Q: How does an antibody grip a patch where acidic side chains lie beside an oily chain end with exposed backbone? That is the problem posed by this DUF488 domain-containing protein from Microbacterium.

Target: MIGIGYEGLSGDQLVASLKAEGIEVLVDVRLTPLSRKPGLSKRALSAALTAAGIRYVHDRRLGNPKENRSAYADAASEDGVAARARYRELISGGEGADAVRELAALAEEHAVAVLCFEADQTHCHREQVIAAVKEVVTSVLV

Starting antibody Fv: VH: QVQLVQSGAEVKKPGSSVKVSCKASGGDFKRLRISWVRQAPGQGLEWMGGIALNLDVTNYAQKFQGRVTITADESSAYMELSSLRSEDTAVYYCATAEGKEYRGTFEYWGQGTLVTVSS VL: DIQMTQSPSTLSASVGDRVTITCRASQNISDYLAWYQQKPGKAPNLLIYKASNLHTGVPSRFSGSGSGTEFTLTISSLQPDDLATYYCQQYYRGSTFGQGTKVEVK

Modelled complex:
């Protein structure tokens, strides 16, 4: 399972990167999969991935609320630490926890990439999604 | 069908480390879980740990935590055991299963690798 | 770790006998229990998975039963080829083997 950000990429470049990595399923964890870039909205991205033989899944249960995003730019700041703690709590229970378990099951069967905007994974909630999935699998792994 | 082929027998001194390889073929390697199981002479089977290749996550038996490291590349898994003692003399197996139904069992086994630890 | 206790440790029986081996888990493992046969100098072979499902190619004289904490492997009519050591494995959380049951033919 890998993370990928579309910052600095066109839709075509994103699809090419996913093909180069052998990705079978792209899981979009943007709360609102809208983009001003051509080819990076939910509908356009889904169509391009389908044409490339890659399955597209959008899971808003794993989205980061808009008000919680800007603090991710500085991981070391008090606001950055607090924002990450809020998101961790959000995906630790309820629908978020269900989404993490479903993603873990999917990643055991397929080559999965987790998508959000930021090129730097340390500036995006996708790093925490990936970590949560790995924790679920590790606890029972044989 | 999955086939597992292990590296050859090794003789090691106490305090050293050993790294055993396990090459998989004939299946979808990325979807496999590879476990390592050892058996000392005349003794039972001992699960040491395993790796989920799609996620690159590991789990270790408590007894081996801190001494064992399991890794993988595109077609092989590796088990490294450090700070070897004479009681680590054993045959080391890699094992896996193919498909969701058998996951967690050991449907396919490597041929085993004898590691002898002697001073 | 989940402990697996297997009994008996050694079993001596005649060809044609019904043989029963038991395995107990220290906590509920549902049906995540497998049985293996191992002959001297060889890797183990899978016999039973998910407590009661016969692996492909295993003779029908082998059967498994149980769930939760108590499990049995039964050989309905012991054959000379069944001389081996038998292990149970839990795979509910990590993995643990029972200590083994050596079956000797009289």
């Amino acid at each position: 399972m890998i993370g990928i950000g579309y910052e600095g990429l066109s839709g075509d470049q994103l699809v090419a990167s996913l093909k180069a990595e052998g990705i079978e399923v792209l899981v979009d964890v943007r709360l609102t999969p809208l983009s001003r870039k051509p080819g990076l909205s939910k509908r356009a991205l889904s169509a391009a991935l389908t044409a490339a033989g890659i399955r597209y899944v959008h899971d808003r249960r794993l989205g980061n609320p808009k008000e919680n995003r800007s603090a991710y730019a500085d991981a070391a700041s008090e606001d950055g630490v607090a924002a990450r703690a809020r998101y961790r709590e959000l995906i630790s229970g309820g629908e978020g926890a269900d989404a993490v378990r479903e993603l873990a099951a999917l990643a055991e069967e397929h080559a999965v990439a987790v998508l959000c905007f930021e090129a730097d994974q340390t500036h995006c909630h996708r790093e925490q999604v990936i970590a949560a999935v790995k924790e679920v699998v590790t606890s029972v792994l044989v | 069908q999955v086939q597992l082929v292990q590296s050859g027998a090794e003789v090691k001194k106490p305090g050293s480390s050993v790294k055993v390889s396990c090459k998989a073929s004939g299946g979808d390697f990325k979807r496999l879980r590879i476990s390592w199981v050892r058996q000392a002479p005349g003794q039972g089977l001992e699960w040491m740990g395993g790796i989920a290749l799609n996620l690159d996550v590991t789990n270790y038996a408590q007894k081996f935590q801190g001494r064992v490291t399991i890794t993988a590349d595109e077609s092989s898994a590796y088990m490294e055991l450090s700070s070897l003692r004479s009681e680590d003399t054993a045959v080391y197996y890699c094992a896996t299963a193919e498909g969701k139904e058998y996951r967690g069992t050991f449907e396919y086994w490597g041929q085993g690798t004898l590691v002898t630890v002697s001073s | 770790d989940i402990q697996m206790t297997q009994s008996p440790s050694t079993l001596s029986a005649s060809v044609g006998d019904r043989v029963t081996i038991t395995c107990r888990a220290s906590q509920n493992i549902s049906d995540y229990l497998a049985w293996y046969q191992q002959k001297p100098g060889k890797a183990p072979n899978l016999l039973i998975y998910k407590a009661s499902n016969l692996h492909t190619g295993v003779p029908s004289r082998f059967s498994g039963s149980g769930s939760g904490t108590e499990f049995t492997l039964t050989i309905s009519s012991l054959q000379p080829d069944d001389l081996a050591t038998y292990y149970c494995q839990q795979y509910y959380r990590g993995s643990t083997f029972g200590q083994g049951t050596k079956v000797e033919v009289k």

A: The binding effects described here, like the structures, may be plausible but are computed rather than measured. Numbering is sequential along each chain. At the start, heavy Arg31, Arg33 and Arg103 pair with target glutamates, while heavy CDR-H2 and light CDR-L3 meet the target's C-terminal stretch, which ends at Val142.

Q: Do the replacements light Arg93→Glu and Gly94→Lys, together in CDR-L3, impair predicted binding?

A: No, they improve it, and this candidate becomes the running best. Position 93 loses its hydrogen bond to the backbone of target Ser139, and both new residues only graze Val142. However, light Ser95 trades packing on Val142 for hydrogen bonding, and heavy Arg33 reaches the backbone of target Val140. The tail may be better seated, though neither replacement can be credited alone.

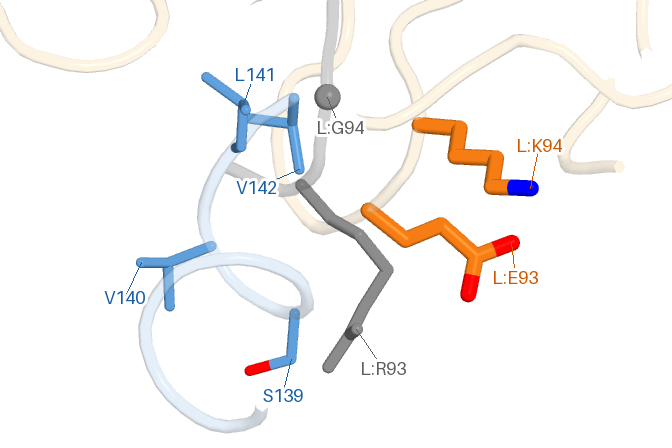
Light Arg93→Glu and Gly94→Lys near target Ser139 to Val142, with old side chains gray, new ones orange and target residues blue. In every panel, a dashed line is a polar contact in that particular model; the text follows the consensus of the predictions, so the two can differ.

Q: Is heavy Lys100→Arg, in CDR-H3, likely to gain or lose affinity?

A: Likely neither; predicted affinity holds, and lysine stays. Arginine forms a salt bridge with target Glu109, where lysine has no steady contact. Heavy Arg103 already pairs with that glutamate, so another partner may add little.

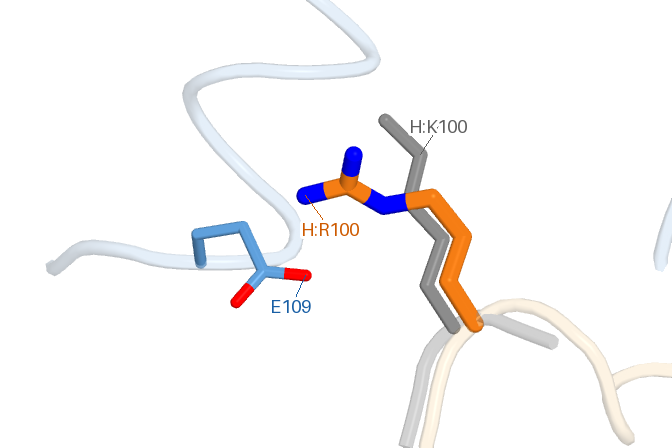
Heavy Lys100→Arg beside target Glu109.

Q: Is heavy Gly50→Ile, in CDR-H2, predicted to be the better binder?

A: No, predicted worse. Glycine hardly meets target Leu141, whereas isoleucine packs against it and Val142. But heavy Trp47 loses Val142, heavy Asn59 loses its hydrogen bond to the Leu141 backbone, and heavy Arg33 shifts its backbone partner from Val140 to Val142. The added bulk seems to displace the tail.

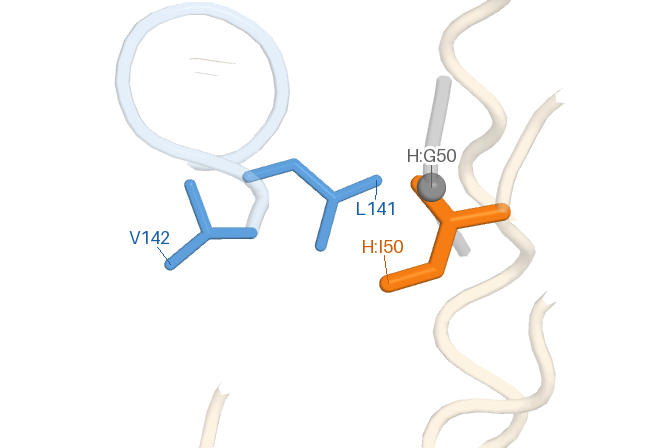
Heavy Gly50→Ile beside target Leu141 and Val142.

Q: Does heavy Arg33→Ser, in CDR-H1, impair binding?

A: No; predicted binding is left about intact, and the running best is unchanged. Serine gives up the salt bridge to target Glu108, the hydrogen bond to Val140 and most contact with Leu141. Heavy Arg103 also loses its bridge to Glu109. The contacts do not explain why this costs so little.

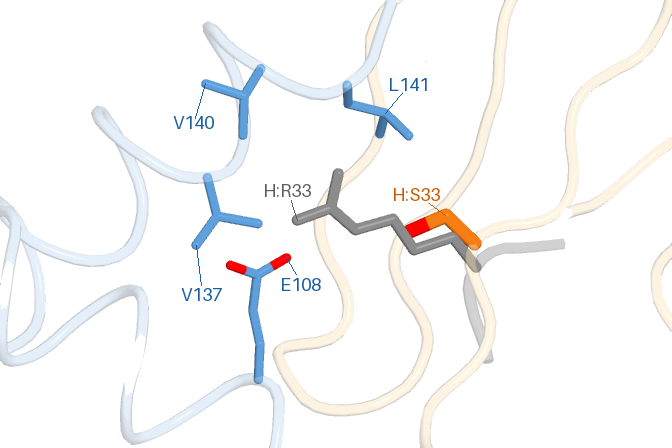
Heavy Arg33→Ser with target Glu108, Val140 and Leu141.

Q: Would heavy Arg103→Ile, in CDR-H3, gain or lose affinity?

A: It is predicted to lose a great deal. Arginine bridges target Glu108 and Glu109, and with isoleucine no reliable pose emerges. A short, uncharged side chain cannot pair with carboxylates, which probably accounts for the loss.

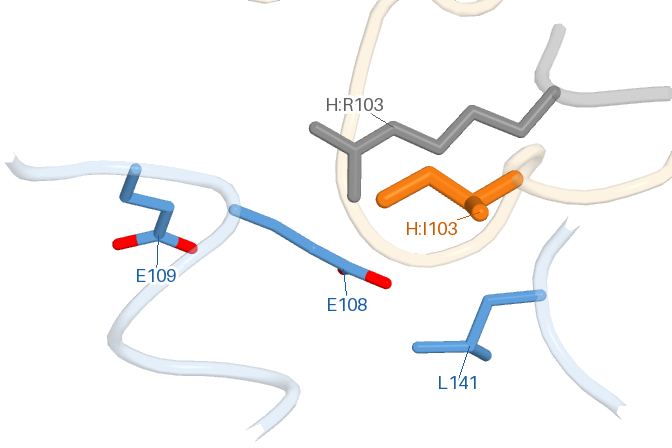
Heavy Arg103→Ile with target Glu108, Glu109 and Leu141.

Q: Is light Ser95→Ala, in CDR-L3, predicted to bind better?

A: No, far worse. Serine hydrogen-bonds to the backbone of target Val142 through both its own backbone and its hydroxyl, while alanine only brushes that residue. Heavy Phe106 gains packing on Val142, but heavy Arg33 loses its bond to Val140. The hydroxyl appears to anchor the chain end.

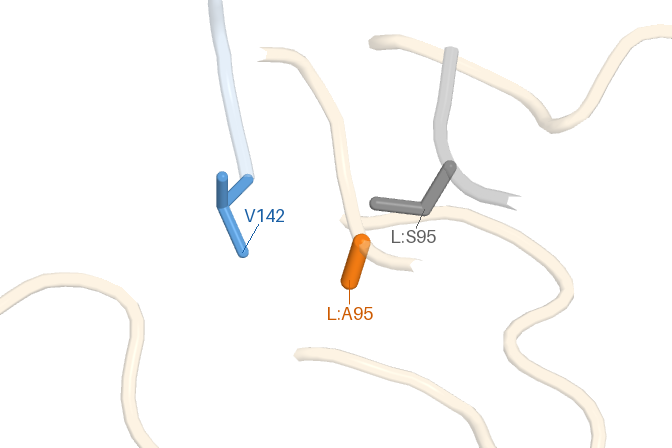
Light Ser95→Ala beside target Val142.

Q: Does heavy Thr105→Ser, in CDR-H3, impair binding?

A: No, it improves predicted binding and joins the running best. Neither residue touches the target steadily, although heavy Asn54 now packs against target Glu108. Removing a methyl group may let the loop settle differently, but the contacts offer no clear cause.

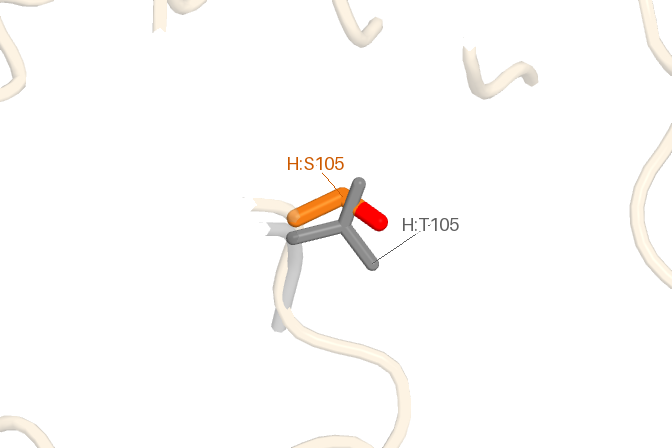
Heavy Thr105→Ser, with the old binder laid onto the new pose and no target residue close enough to be drawn.

Q: Assess heavy Ala52→Arg with Leu55→Ser, both in CDR-H2: is affinity likely to rise or fall?

A: It is predicted to fall sharply. In the running best, alanine rests against target Leu141, and leucine against Met1, Ala107 and Val137. The candidate has no dependable pose. Arginine may crowd the tail, or serine may leave a hydrophobic patch uncovered; their effects cannot be separated.

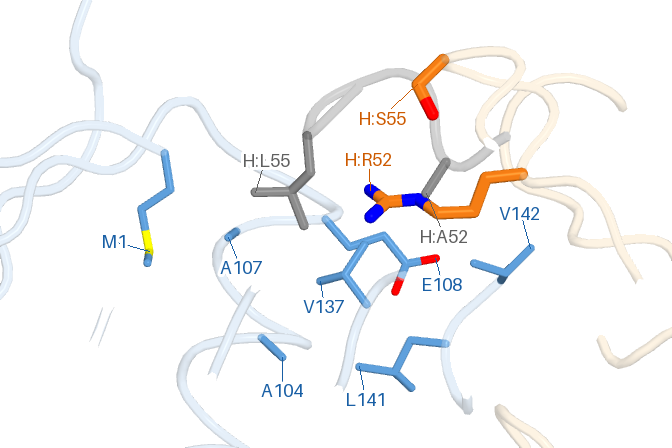
Heavy Ala52→Arg and Leu55→Ser with target Met1, Ala107, Val137 and Leu141.

Q: Is heavy Val57→Gly, in CDR-H2, combined with light Ser95→Ile predicted to be the better binder?

A: No, predicted far worse, with its placement uncertain. Valine lies against target Lys134, Val137 and Thr138, and glycine has no side chain to do so. Isoleucine lacks the hydroxyl that holds target Val142. Either change could be responsible.

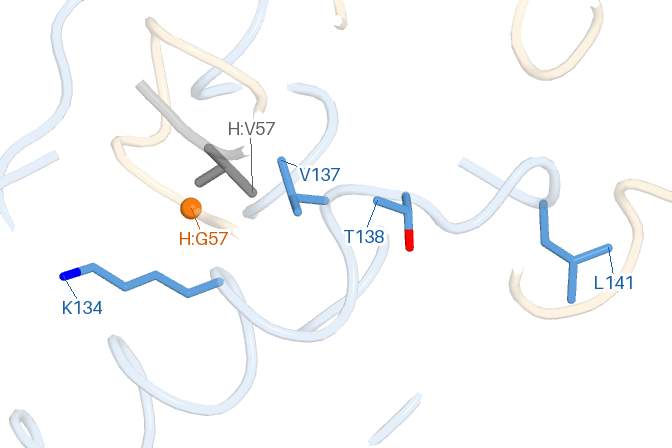
Heavy Val57→Gly with target Lys134, Val137 and Thr138.

Q: Does heavy Ile51→Tyr, in CDR-H2, impair binding?

A: Yes, predicted binding is impaired. Both residues only skim target Leu141, but heavy Asn54 loses its packing on Glu108 and heavy Val57 loses Thr138. The larger ring may distort the loop that presents them.

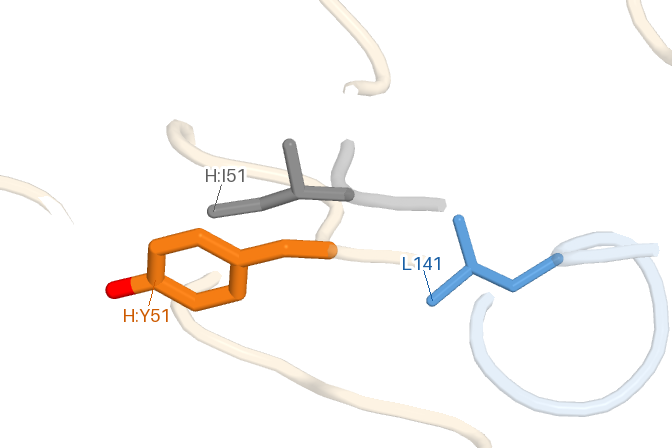
Heavy Ile51→Tyr near target Leu141.

Q: Is light Ser95→Met likely to gain or lose affinity?

A: Likely to lose heavily, and the prediction settles on no convincing pose. Like alanine and isoleucine, methionine cannot reproduce serine's side-chain hydrogen bond to target Val142. Since small and large residues both fare poorly, the missing hydroxyl is a likelier explanation than size alone.

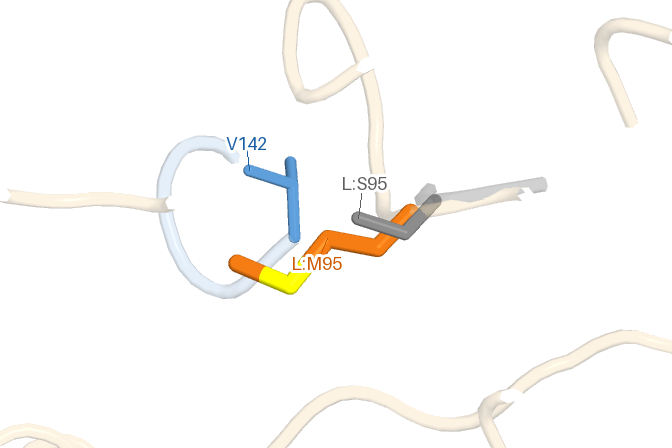
Light Ser95→Met near target Val142, with the variant laid onto the earlier design's pose.

Q: Is heavy Val57→Thr with heavy Lys100→Asn predicted to bind better?

A: No, far worse, and without a trustworthy pose. Threonine keeps valine's shape but brings a hydroxyl to the contact with target Lys134, Val137 and Thr138. Asparagine shortens and neutralizes a lysine that now rests on target Glu109. The blame cannot be assigned to either alone.

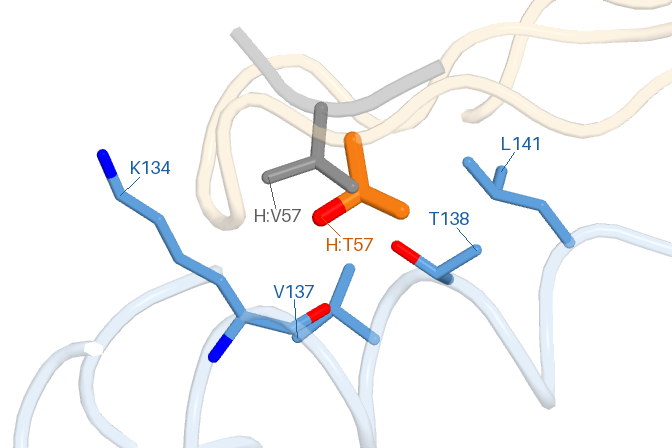
Heavy Val57→Thr near target Lys134, Val137 and Thr138, with the variant laid onto the earlier design's pose.

Q: Does heavy Val57→Ser on its own impair binding?

A: Yes, severely, according to the prediction, which yields no clear pose. Serine is smaller and more polar than the valine that covers the target helix. This isolates position 57 and suggests that it needs nonpolar bulk, in keeping with the glycine and threonine candidates.

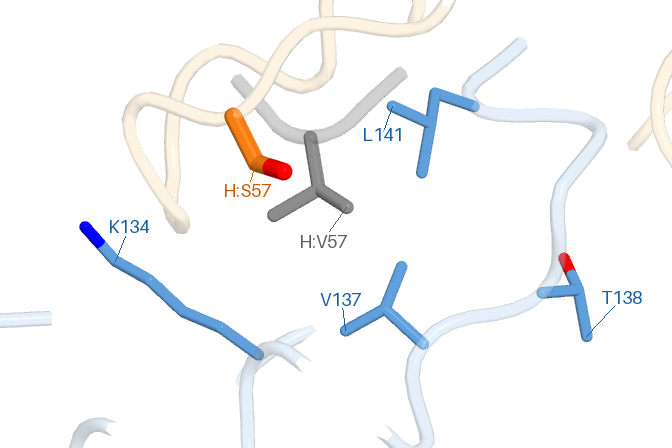
Heavy Val57→Ser with target Lys134, Val137 and Thr138.

Q: Would heavy Asn59→Leu, in CDR-H2, gain or lose affinity?

A: A large loss is predicted. Asparagine packs against target Thr138 and Leu141 and hydrogen-bonds to their backbones. Leucine is similar in size but has no amide, and the candidate cannot be placed with confidence. Those polar contacts probably matter more than extra hydrophobicity.

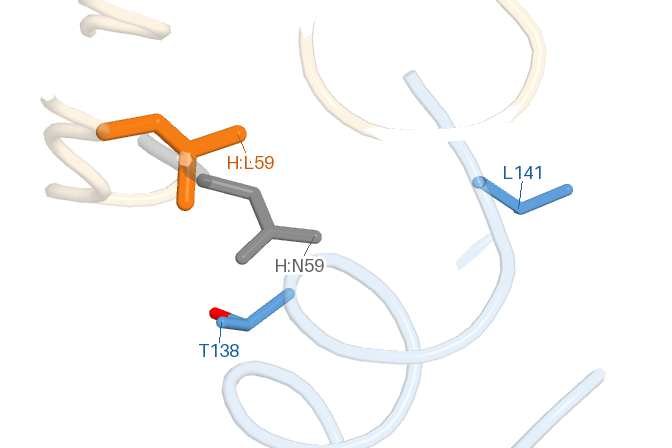
Heavy Asn59→Leu with target Thr138 and Leu141.

Q: Is heavy Asn54→Arg, in CDR-H2, predicted to be the better binder?

A: Yes, predicted better, and it is kept. Asparagine hydrogen-bonds to the backbones of target Ala107 and His110 and touches Glu108. Arginine instead bonds to the backbones of Glu108 and Glu109, lying along both and His110. No salt bridge appears, so broader packing and a positive charge near the helix end may explain the gain.

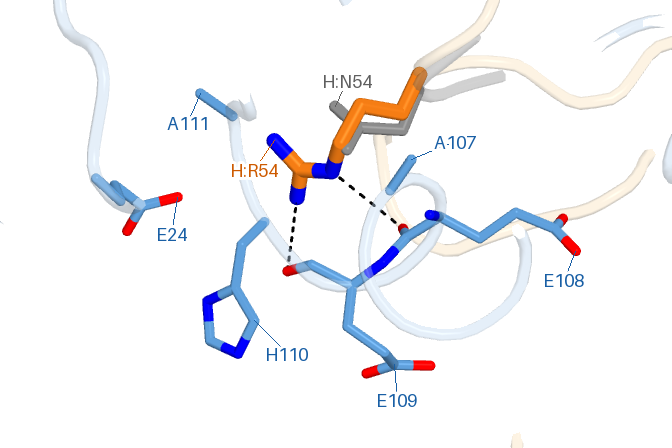
Heavy Asn54→Arg with target Ala107, Glu108, Glu109 and His110.

Q: Which design is best overall?

A: The one carrying light Arg93→Glu and Gly94→Lys with heavy Thr105→Ser and Asn54→Arg. It is predicted to bind far better than the start, with a confidently modelled interface.

Final sequence: VH: QVQLVQSGAEVKKPGSSVKVSCKASGGDFKRLRISWVRQAPGQGLEWMGGIALRLDVTNYAQKFQGRVTITADESSAYMELSSLRSEDTAVYYCATAEGKEYRGSFEYWGQGTLVTVSS VL: DIQMTQSPSTLSASVGDRVTITCRASQNISDYLAWYQQKPGKAPNLLIYKASNLHTGVPSRFSGSGSGTEFTLTISSLQPDDLATYYCQQYYEKSTFGQGTKVEVK

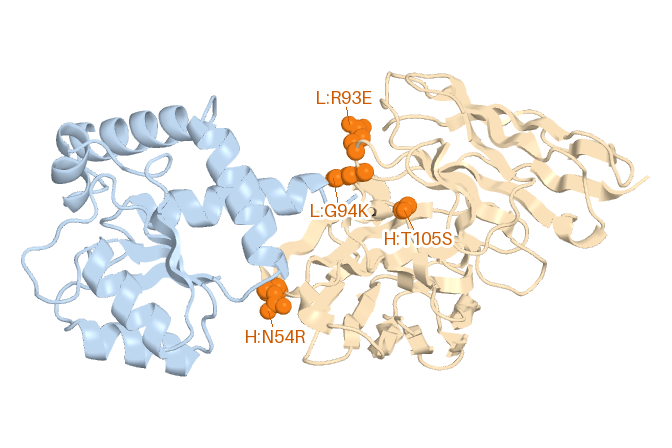
The whole final complex, with the target pale blue, the binder pale orange and side chains that differ from the start as orange spheres.

Q: What does this target want from a binder?

A: The predictions favor arginine at heavy 103 to pair with target Glu108 and Glu109, and at heavy 54 to meet their backbones. Not every salt bridge counts: adding one at heavy 100 or removing one at heavy 33 changes little.

Along the target's final helix, they favor nonpolar valine at heavy 57 and, less certainly, leucine at heavy 55. The tail appears to need small hydrogen-bonding side chains, namely heavy Asn59 and light Ser95, with heavy Trp47 and Ala52 supplying packing. The predictions argue against making those polar anchors hydrophobic, putting a small polar residue at heavy 57, or adding bulk at heavy 50 and 51.